User: The target is a bacterial RING-type domain-containing protein.

Target sequence: MPTIRRITDIERPLVEALEKRGRSVEKAMGAFLRVSVGEKIYVIDNKDHSGPVMLSNLRGWIDSFDRGDHLILLTMGFFHPRCYQYLIDEKILSRIALIGIGLRDFYDEEAKATAFGEVEGGVFDAVVSVLGDRGIDVDVVTCKYCGGRVVAYCCGCSALLCKSHFIQCPLCKATLCHTDVSDCYYKHEC

Starting minibinder sequence: MLRVTVEEYEDDGEEWLGAFVRRDDDGSRSKGLFWFARKDDEPYRLEYKYDYAPISEEEVRAALR

This is the structural model for those sequences.
């Protein structure tokens, strides 16, 4: 089993990994770590939840940081699916990554991390590397129909979709699975 | 045999029921996570299903009764 019991267990390894990549790292009040990359500020933070991070929890968490900050938000559990929809609806996929370390009790096995959102770049890669060193593989959430980057979701079936696999209804403007992969478009109520 | 762990949540005026299910039988290791939601006194609707065949919504609902 991975050696992590709490997210703070990786704080020092993460600082070391980031400094090896030439990053300036600070331990900021109210945040786990603060990292400057050019003009961008990355905040790595965590919440100790006994259950899933629900949407109202995520909204409050995001609102506690500066609007321009890039966020990497970690939990030892997982994020409720509505949290992913929120990042899409608010058009903030390009600056926020959500990492759930595991559904330990559900899988009855080693923790399995899931990442969604801004899952690229050197700071994100450092987090993934430190988790991997501790036996935690990070699976990036991708399009239901392919391995593509998620940019939308179907309002009919909630599937997460890449740019190639969604369609917008010209009448009601609903976003749905593309007609090439599903009948959601034909079944939706305008 | 389907094993179900149920957890209940409330968020933004909606009631959520998370059903964490596992089927262990001869050669099967099927797992699933089913999220049901409702407002007021309406019946729970399945809102999300993550991974796992072959576990059906009906099997989960039967196990929850």
């Amino acid at each position: 089993m991975p050696t992590i019991r709490r997210i703070t267990d990786i704080e020092r390894p993460l600082v070391e990994a980031l400094e090896k990549r030439g990053r300036s790292v600070e331990k900021a009040m109210g945040a786990f770590l603060r990292v400057s990359v050019g003009e961008k500020i990355y905040v790595i933070d965590n919440k100790d939840h006994s259950g899933p991070v629900m949407l109202s929890n995520l909204r409050g968490w995001i609102d506690s940081f500066d609007r321009g900050d890039h966020l990497i938000l970690l939990t030892m559990g997982f994020f409720h699916p509505r949290c992913y929809q929120y990042l899409i609806d608010e058009k903030i996929l390009s600056r926020i990554a959500l990492i759930g370390i595991g559904l330990r009790d559900f899988y009855d096995e080693e923790a399995k991390a899931t990442a969604f959102g801004e899952v690229e770049g050197g700071v994100f890669d450092a987090v993934v590397s430190v988790l991997g060193d501790r036996g935690i593989d990070v699976d990036v959430v991708t399009c239901k129909y392919c391995g593509g980057r998620v940019v939308a979701y179907c309002c009919g079936c909630s599937a997460l979709l890449c740019k190639s696999h969604f369609i917008q209804c010209p009448l009601c403007k609903a976003t749905l699975c593309h007609t090439d992969v599903s009948d959601c478009y034909y079944k939706h109520e305008c | 045999m389907l094993r179900v762990t149920v957890e209940e949540y409330e968020d933004d005026g909606e009631e959520w029921l998370g059903a964490f299910v596992r089927r262990d039988d001869d050669g099967s290791r099927s797992k699933g996570l089913f999220w049901f939601a409702r407002k007021d006194d309406e019946p729970y609707r399945l809102e999300y299903k993550y991974d796992y065949a072959p576990i059906s919504e009906e099997e989960v609902r039967a196990a929850l009764r």

All structures and binding outcomes here are computed predictions, not laboratory measurements.

The first trial is Glu14Tyr + Lys31Tyr. Binder Glu14 forms a salt bridge with target Arg82, while Lys31 lies against target Phe106 and Tyr107, hydrogen-bonds to the Tyr107 backbone and pairs with Glu109. What happens?

Advisor: Predicted binding is weaker than for the starting design, and the model cannot place the variant reliably. Neutral tyrosines cannot form either salt bridge, which may explain the loss.

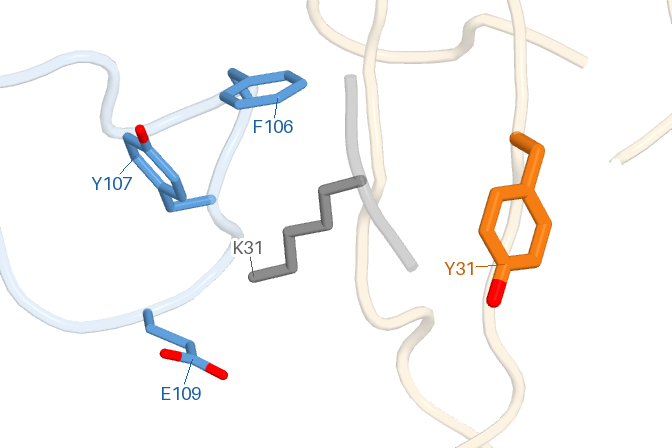
Lys31Tyr overlaid on the earlier pose near target Phe106, Tyr107 and Glu109, with the old side chain gray, the new one orange and target residues blue. Here and below, any dashes link polar atoms that lie close in one sampled model; the text goes by what most predictions agree on, which may be fewer bonds.

User: What about Val21Met + Trp35Ile? Val21 grazes target Phe106, and Trp35 rests against target Pro52, Phe78, His80 and Pro81.

Advisor: This ranks worse, with no dependable pose. Isoleucine probably cannot cover that patch of rings as a broad indole does, although Met21 may contribute too.

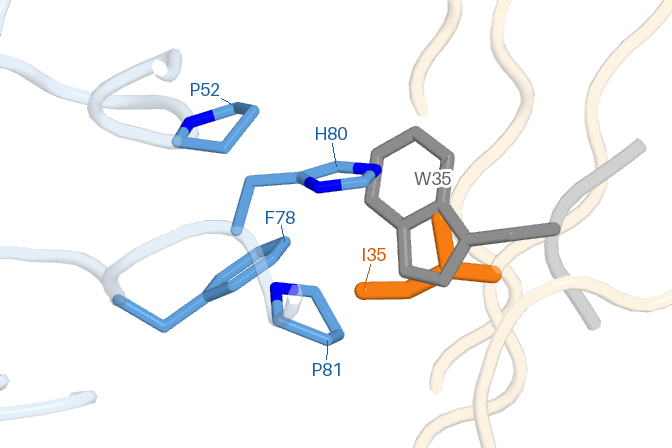
Trp35Ile beside target Pro52, Phe78, His80 and Pro81.

User: And Tyr9Arg + Val21Arg + Tyr50Trp? On the target, Tyr9 contacts Pro52 and Met54, Val21 brushes Phe106, and Tyr50 meets Pro81.

Advisor: The variant is predicted to bind more weakly, and its placement is uncertain. Two new charges beside nonpolar surface may be costly, but their effect cannot be separated from the tryptophan's.

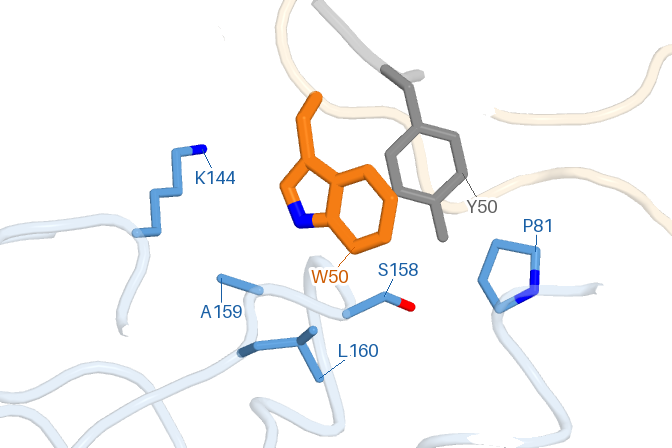
Tyr50Trp near target Pro81, Lys144, Ser158 and Leu160.

User: In Asp12Leu + Leu33Lys, Asp12 starts out paired with target Arg59, and Leu33 lightly touches target Phe78, Leu103 and Phe106. How does it fare?

Advisor: These edits are expected to reduce affinity, and no clear pose emerges. Plausibly, leucine forfeits a salt bridge while lysine brings charge to a greasy patch.

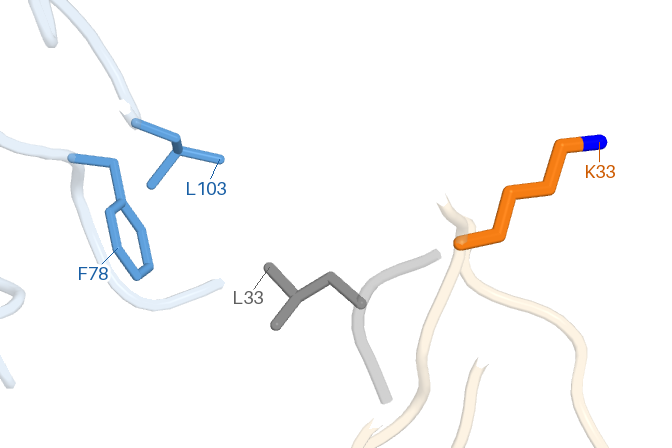
Leu33Lys overlaid on the earlier pose near target Phe78 and Leu103.

User: Tyr52Leu + Ala62Arg changes a loop residue and a helix residue, neither in steady contact with the target. What follows?

Advisor: Predicted binding is stronger, making this the best design so far. Neither new residue holds a target contact, and elsewhere Lys31 loses its salt bridge to target Glu109 and Tyr48 its contact with target Ser158. The contacts do not explain the gain.

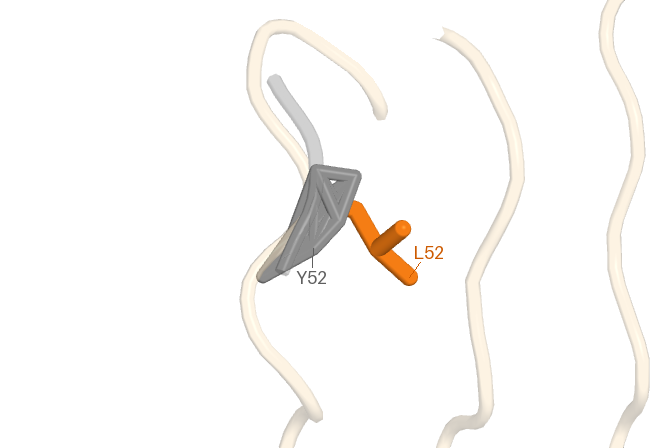
Tyr52Leu, with the old binder overlaid on the new pose.

User: From that design comes Val21Ala + Ser28Val + Tyr50Gln. Val21 now has no steady partner, while Ser28 and Tyr50 just reach target Glu110 and Thr114, respectively. How does it rank?

Advisor: It ranks far worse and cannot be placed with confidence. Such light contacts offer little explanation for so large a drop.

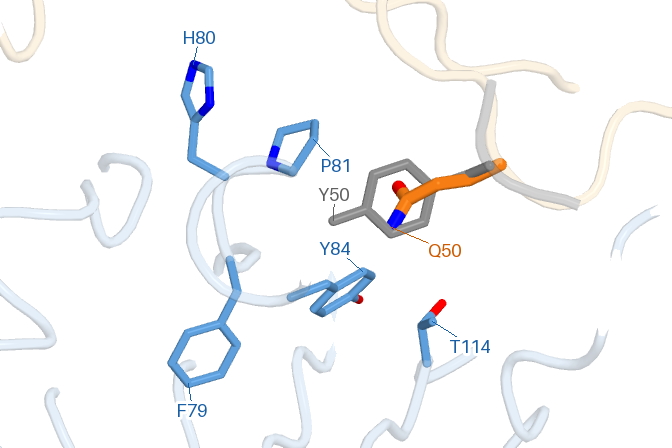
Tyr50Gln near target His80, Pro81, Tyr84 and Thr114.

User: What of Ser28Asn + Glu47Tyr + Tyr50Phe? Ser28 and Tyr50 make those same light contacts, and Glu47 has a salt bridge to target Arg82 and a hydrogen bond to target Ser158.

Advisor: Predicted binding is far weaker, without a reliable pose. Losing the acid that pairs with Arg82 is one possible cause, but no edit is isolated.

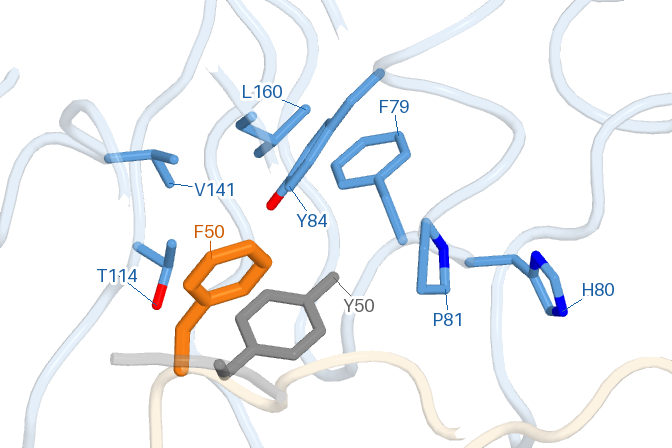
Tyr50Phe near target Phe79, Pro81, Tyr84 and Thr114.

User: Ser30Arg + Leu64Met + Arg65Gln alters the binder's third strand and its C-terminal end, at positions without steady target contacts. What is the prediction?

Advisor: The variant is predicted to bind more tightly and becomes the best design so far. The new residues also lack steady partners, but Tyr48 gains contact with target His80 and Arg82, including a hydrogen bond to Arg82, while Glu47 loses its salt bridge. The benefit may come indirectly, through better seating of Tyr48.

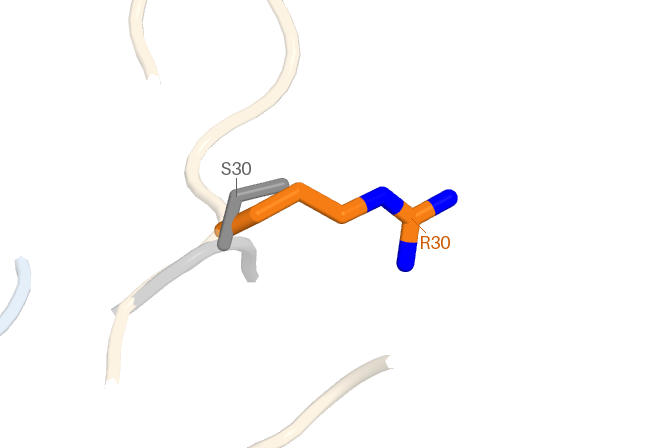
Ser30Arg, with the old binder overlaid on the new pose.

User: How about Phe20Val + Tyr48His? Phe20 lies against target Phe78 and Phe106. Tyr48 touches target His80, Pro81, Arg82, Gln85 and Ser158, hydrogen-bonding to Arg82 and Gln85.

Advisor: By the model, this is less likely to bind. Val20 keeps only target Phe106, and His48 touches target Pro81 and Leu160 without the hydrogen bonds. The pose shifts, bringing Arg29 against target Glu110 and taking Leu52 off target Tyr107. The smaller side chains probably fill both sites less well.

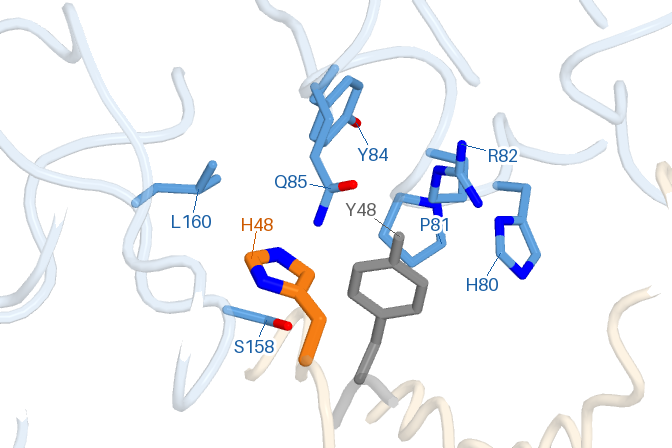
Tyr48His among target His80, Pro81, Arg82, Gln85, Ser158 and Leu160.

User: Next is Tyr9Trp + Glu14Gly + Phe20Ile. On the target, Tyr9 covers Pro52 and Met54, Glu14 pairs with Arg82, and Phe20 meets Phe78 and Phe106. What results?

Advisor: Affinity is expected to fall sharply, and the pose is unresolved. Glycine removes a salt bridge and may loosen the second strand, while isoleucine gives up ring-to-ring contact. Any of the three edits could contribute.

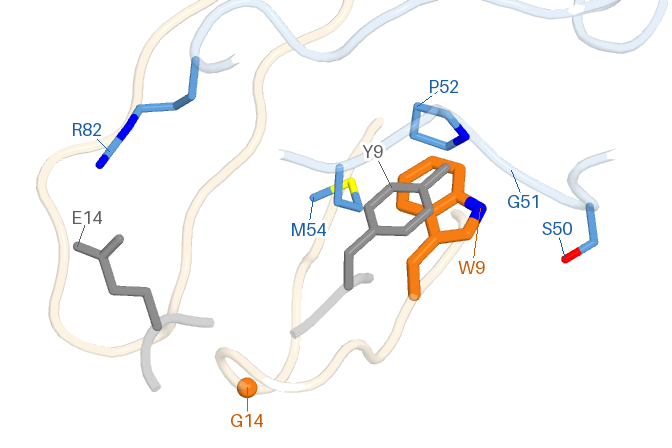
Tyr9Trp + Glu14Gly near target Pro52, Met54 and Arg82.

User: And Asp11Gln + Arg29Tyr? Asp11 touches target Met54 and hydrogen-bonds to target Ser56 and the backbone of Leu55 and Ser56. Arg29 forms a salt bridge with target Asp108.

Advisor: This ranks far worse, with no trustworthy placement. A short carboxylate suits the exposed backbone amides at the start of a helix, so the longer, neutral glutamine may fit poorly. Tyrosine also cannot keep the salt bridge.

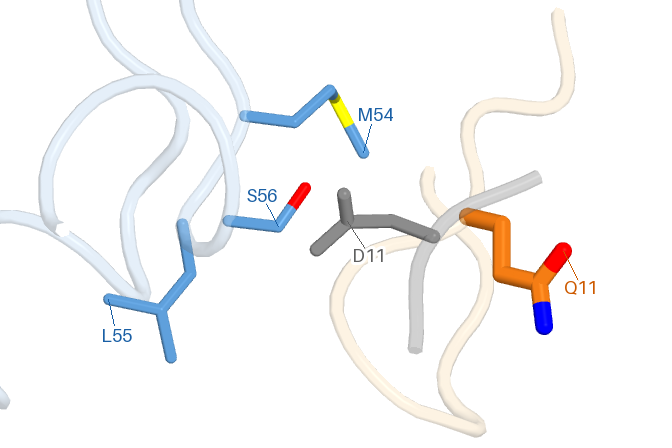
Asp11Gln overlaid on the earlier pose beside target Met54, Leu55 and Ser56.

User: Lys49Ile + Ala53Ser + Pro54Asp edits the binder's fourth strand and the following loop. None of these residues steadily touches the target. How does it do?

Advisor: Predicted binding is weaker. The new residues make no steady contacts either. Glu47 gains bonds to target Arg82 and Ser158, and Tyr50 meets target Thr114, but Trp16 leaves target Met54, and Tyr48 loses target His80 and its hydrogen bond to Arg82. Those aromatic losses may outweigh the gains.

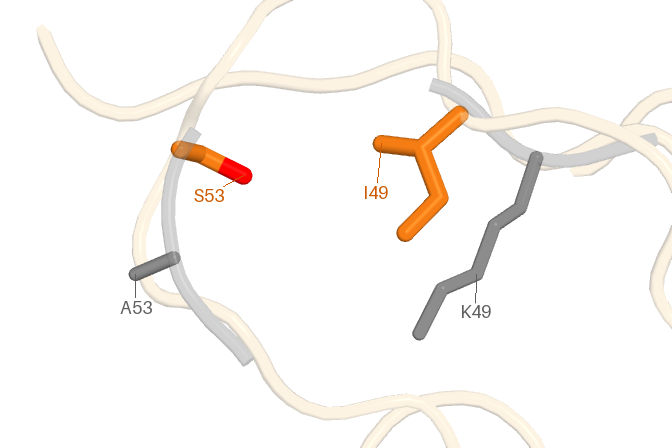
Lys49Ile + Ala53Ser on the binder.

User: What about Leu33Ile + Tyr50Gln + Glu59Arg? Leu33 now contacts target Phe78. Tyr50 rests on target Pro81, and its backbone hydrogen-bonds to target Tyr107. Glu59, in the binder's helix, has no steady partner.

Advisor: These edits are expected to enhance affinity, and all are carried forward. Ile33 contacts target Phe106, Gln50 keeps target Pro81, and Tyr48 loses its hydrogen bond to target Arg82. Isoleucine favors strands and preserves the nonpolar surface, which may help, though no edit earns the credit alone. Tyr50Gln also appeared in a far worse variant, so that drop probably depended on its companions or background.

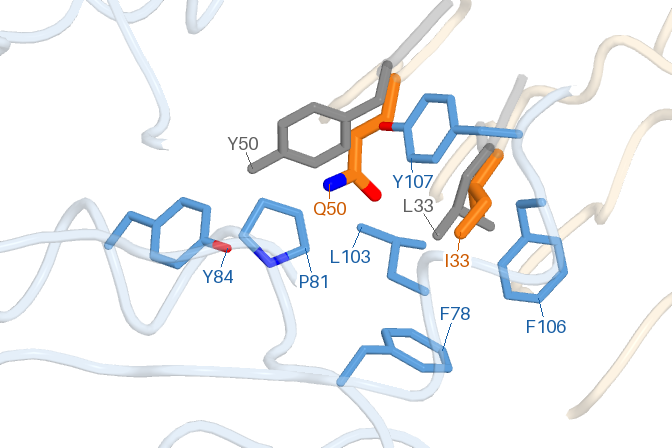
Leu33Ile + Tyr50Gln near target Phe78, Pro81, Phe106 and Tyr107.

User: Then comes Phe20Leu + Glu47Lys + Gln50Ala. Phe20 spans target Phe78 and Phe106, the Glu47 backbone hydrogen-bonds to target Ser158, and Gln50 touches target Pro81. What changes?

Advisor: The variant is predicted to bind more weakly. Leu20 reaches target Phe106 and Tyr107 but misses Phe78, Lys47 only skims target Ser158, and Ala50 has no steady contact. Both valine and leucine at binder position 20 lose Phe78, suggesting that the ring matters, although neither is tested alone.

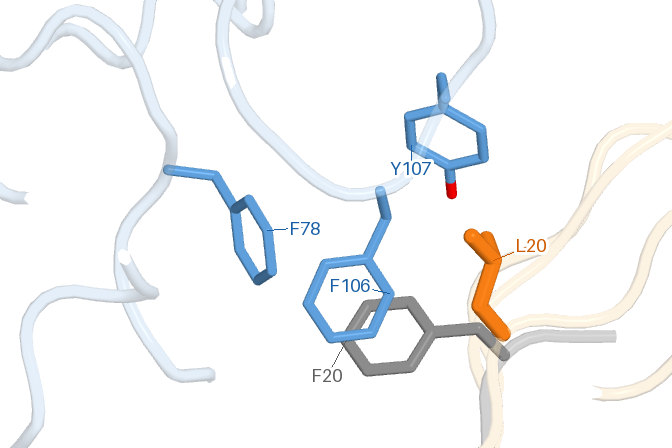
Phe20Leu beside target Phe78, Phe106 and Tyr107.

User: How does Glu14Pro + Lys31Arg + Tyr48Ile fare? On the target, Glu14 pairs with Arg82, Lys31 leans on Phe106, and Tyr48 contacts His80, Pro81, Arg82 and Ser158 while hydrogen-bonding to Gln85.

Advisor: It is far less likely to bind, by the model, and has no settled pose. Proline removes the acid and may disrupt the strand, while isoleucine lacks tyrosine's ring and hydroxyl. The part played by Arg31 is unclear.

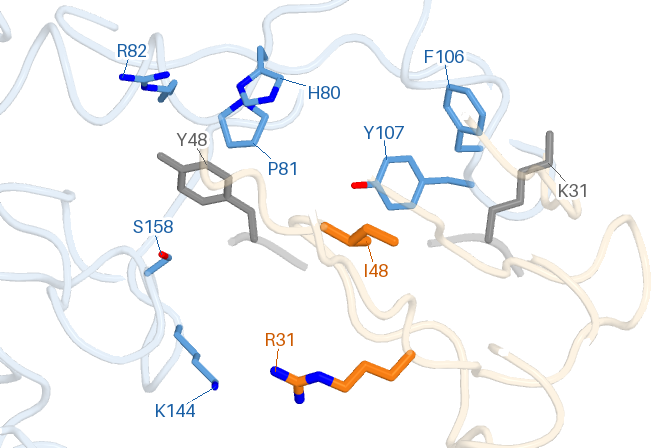
Lys31Arg + Tyr48Ile overlaid on the earlier pose near target His80, Pro81, Arg82, Phe106 and Tyr107.

User: What does Ala53Ser + Pro54Asp do? Both binder loop residues still lack steady target contacts.

Advisor: It ranks better and becomes the best design so far. Neither new residue engages the target, but nearby Asp51 gains a hydrogen bond to target Tyr107, perhaps because the loop settles differently. The same pair ranked worse alongside Lys49Ile, which casts suspicion on that edit, although the background has changed as well.

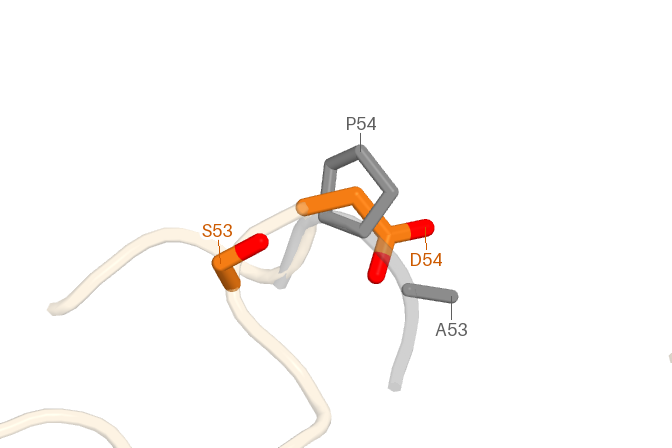
Ala53Ser + Pro54Asp, with the old binder overlaid on the new pose.

User: And Tyr9Trp + Gly32Trp? Tyr9 sits against target Pro52 and Met54, and Gly32 makes glancing contact with target Phe106 and Tyr107.

Advisor: Predicted binding is far weaker. Trp9 keeps the same partners, and Trp32 only brushes target Phe106. A hydrogen bond to the Phe106 backbone passes from binder Lys31 to Arg22, Ile33 gains target Phe78, and Leu52 meets target Tyr107 as Asp51 loses its bond there. These exchanges hardly explain the size of the drop, though replacing glycine with so much bulk may strain the third strand.

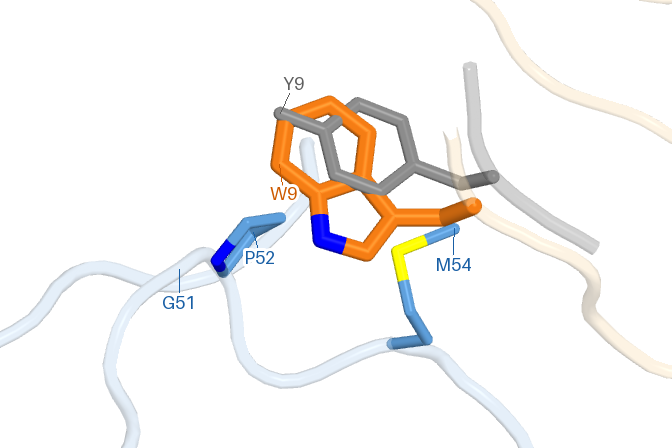
Tyr9Trp beside target Gly51, Pro52 and Met54.

User: What about Asp11Tyr + Trp16Tyr + Arg22Leu? Asp11 touches target Met54 and hydrogen-bonds to Leu55 and Ser56, Trp16 covers target Met54, His80 and Arg82, and Arg22 rests on target Phe106.

Advisor: These edits are expected to reduce affinity greatly, and the model finds no convincing pose. As with glutamine, tyrosine at binder position 11 probably breaks the aspartate's hydrogen bonds. The smaller ring at position 16 and the loss of Arg22 may add to the cost.

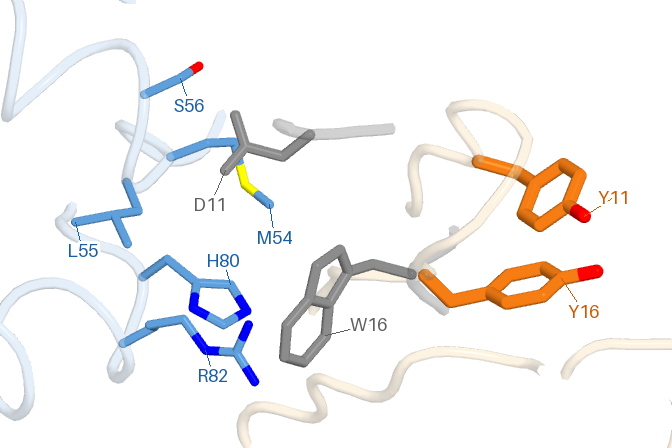
Asp11Tyr + Trp16Tyr overlaid on the earlier pose near target Met54, Leu55, Ser56, His80 and Arg82.

User: Which design is best overall?

Advisor: The one produced by the Ala53Ser + Pro54Asp trial, which ranks far better than the start and has a confidently predicted interface. It also carries Tyr52Leu + Ala62Arg, Ser30Arg + Leu64Met + Arg65Gln, and Leu33Ile + Tyr50Gln + Glu59Arg.

Final sequence: MLRVTVEEYEDDGEEWLGAFVRRDDDGSRRKGIFWFARKDDEPYRLEYKQDLSDISEERVRRAMQ

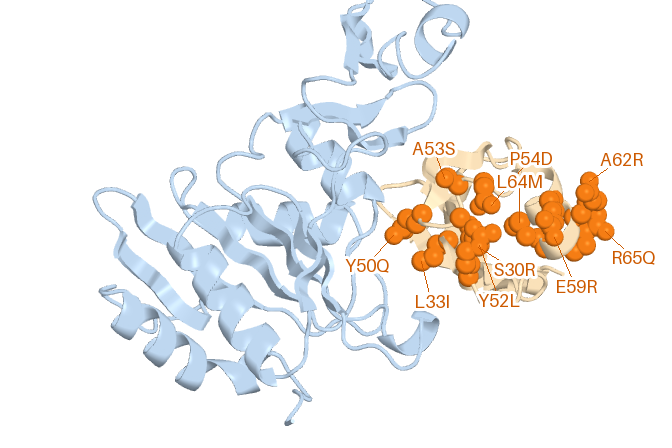
The final complex, with the target pale blue, the binder pale orange and side chains that differ from the start as orange spheres.

User: What does this target want from a binder?

Advisor: The predictions favor a sheet that presents aromatic side chains: Tyr9 against target Pro52 and Met54, Trp16 against target Met54, His80 and Arg82, Phe20 across target Phe78 and Phe106, and Trp35 over target Pro52, Phe78, His80 and Pro81. Tyr48 adds a ring around target Pro81 and a hydrogen bond to target Gln85, while nonpolar Ile33 meets target Leu103 and Phe106.

Around that core, they favor matched polar groups: a short acid at binder position 11 for target Leu55 and Ser56, and acids at 12 and 14 for target Arg59 and Arg82. The long side chains of binder Arg22 and Lys31 lie on target Phe106, with Lys31 also pairing with target Asp108, and binder Asp51 hydrogen-bonds to target Tyr107.

The predicted gains come from edits mostly outside this core. Because edits come in groups, lessons about single positions remain inferences, but the predictions disfavor shrinking or replacing the core aromatics, removing the acids at 11, 12 and 14, putting charge against the nonpolar patches, and adding bulk at binder Gly32.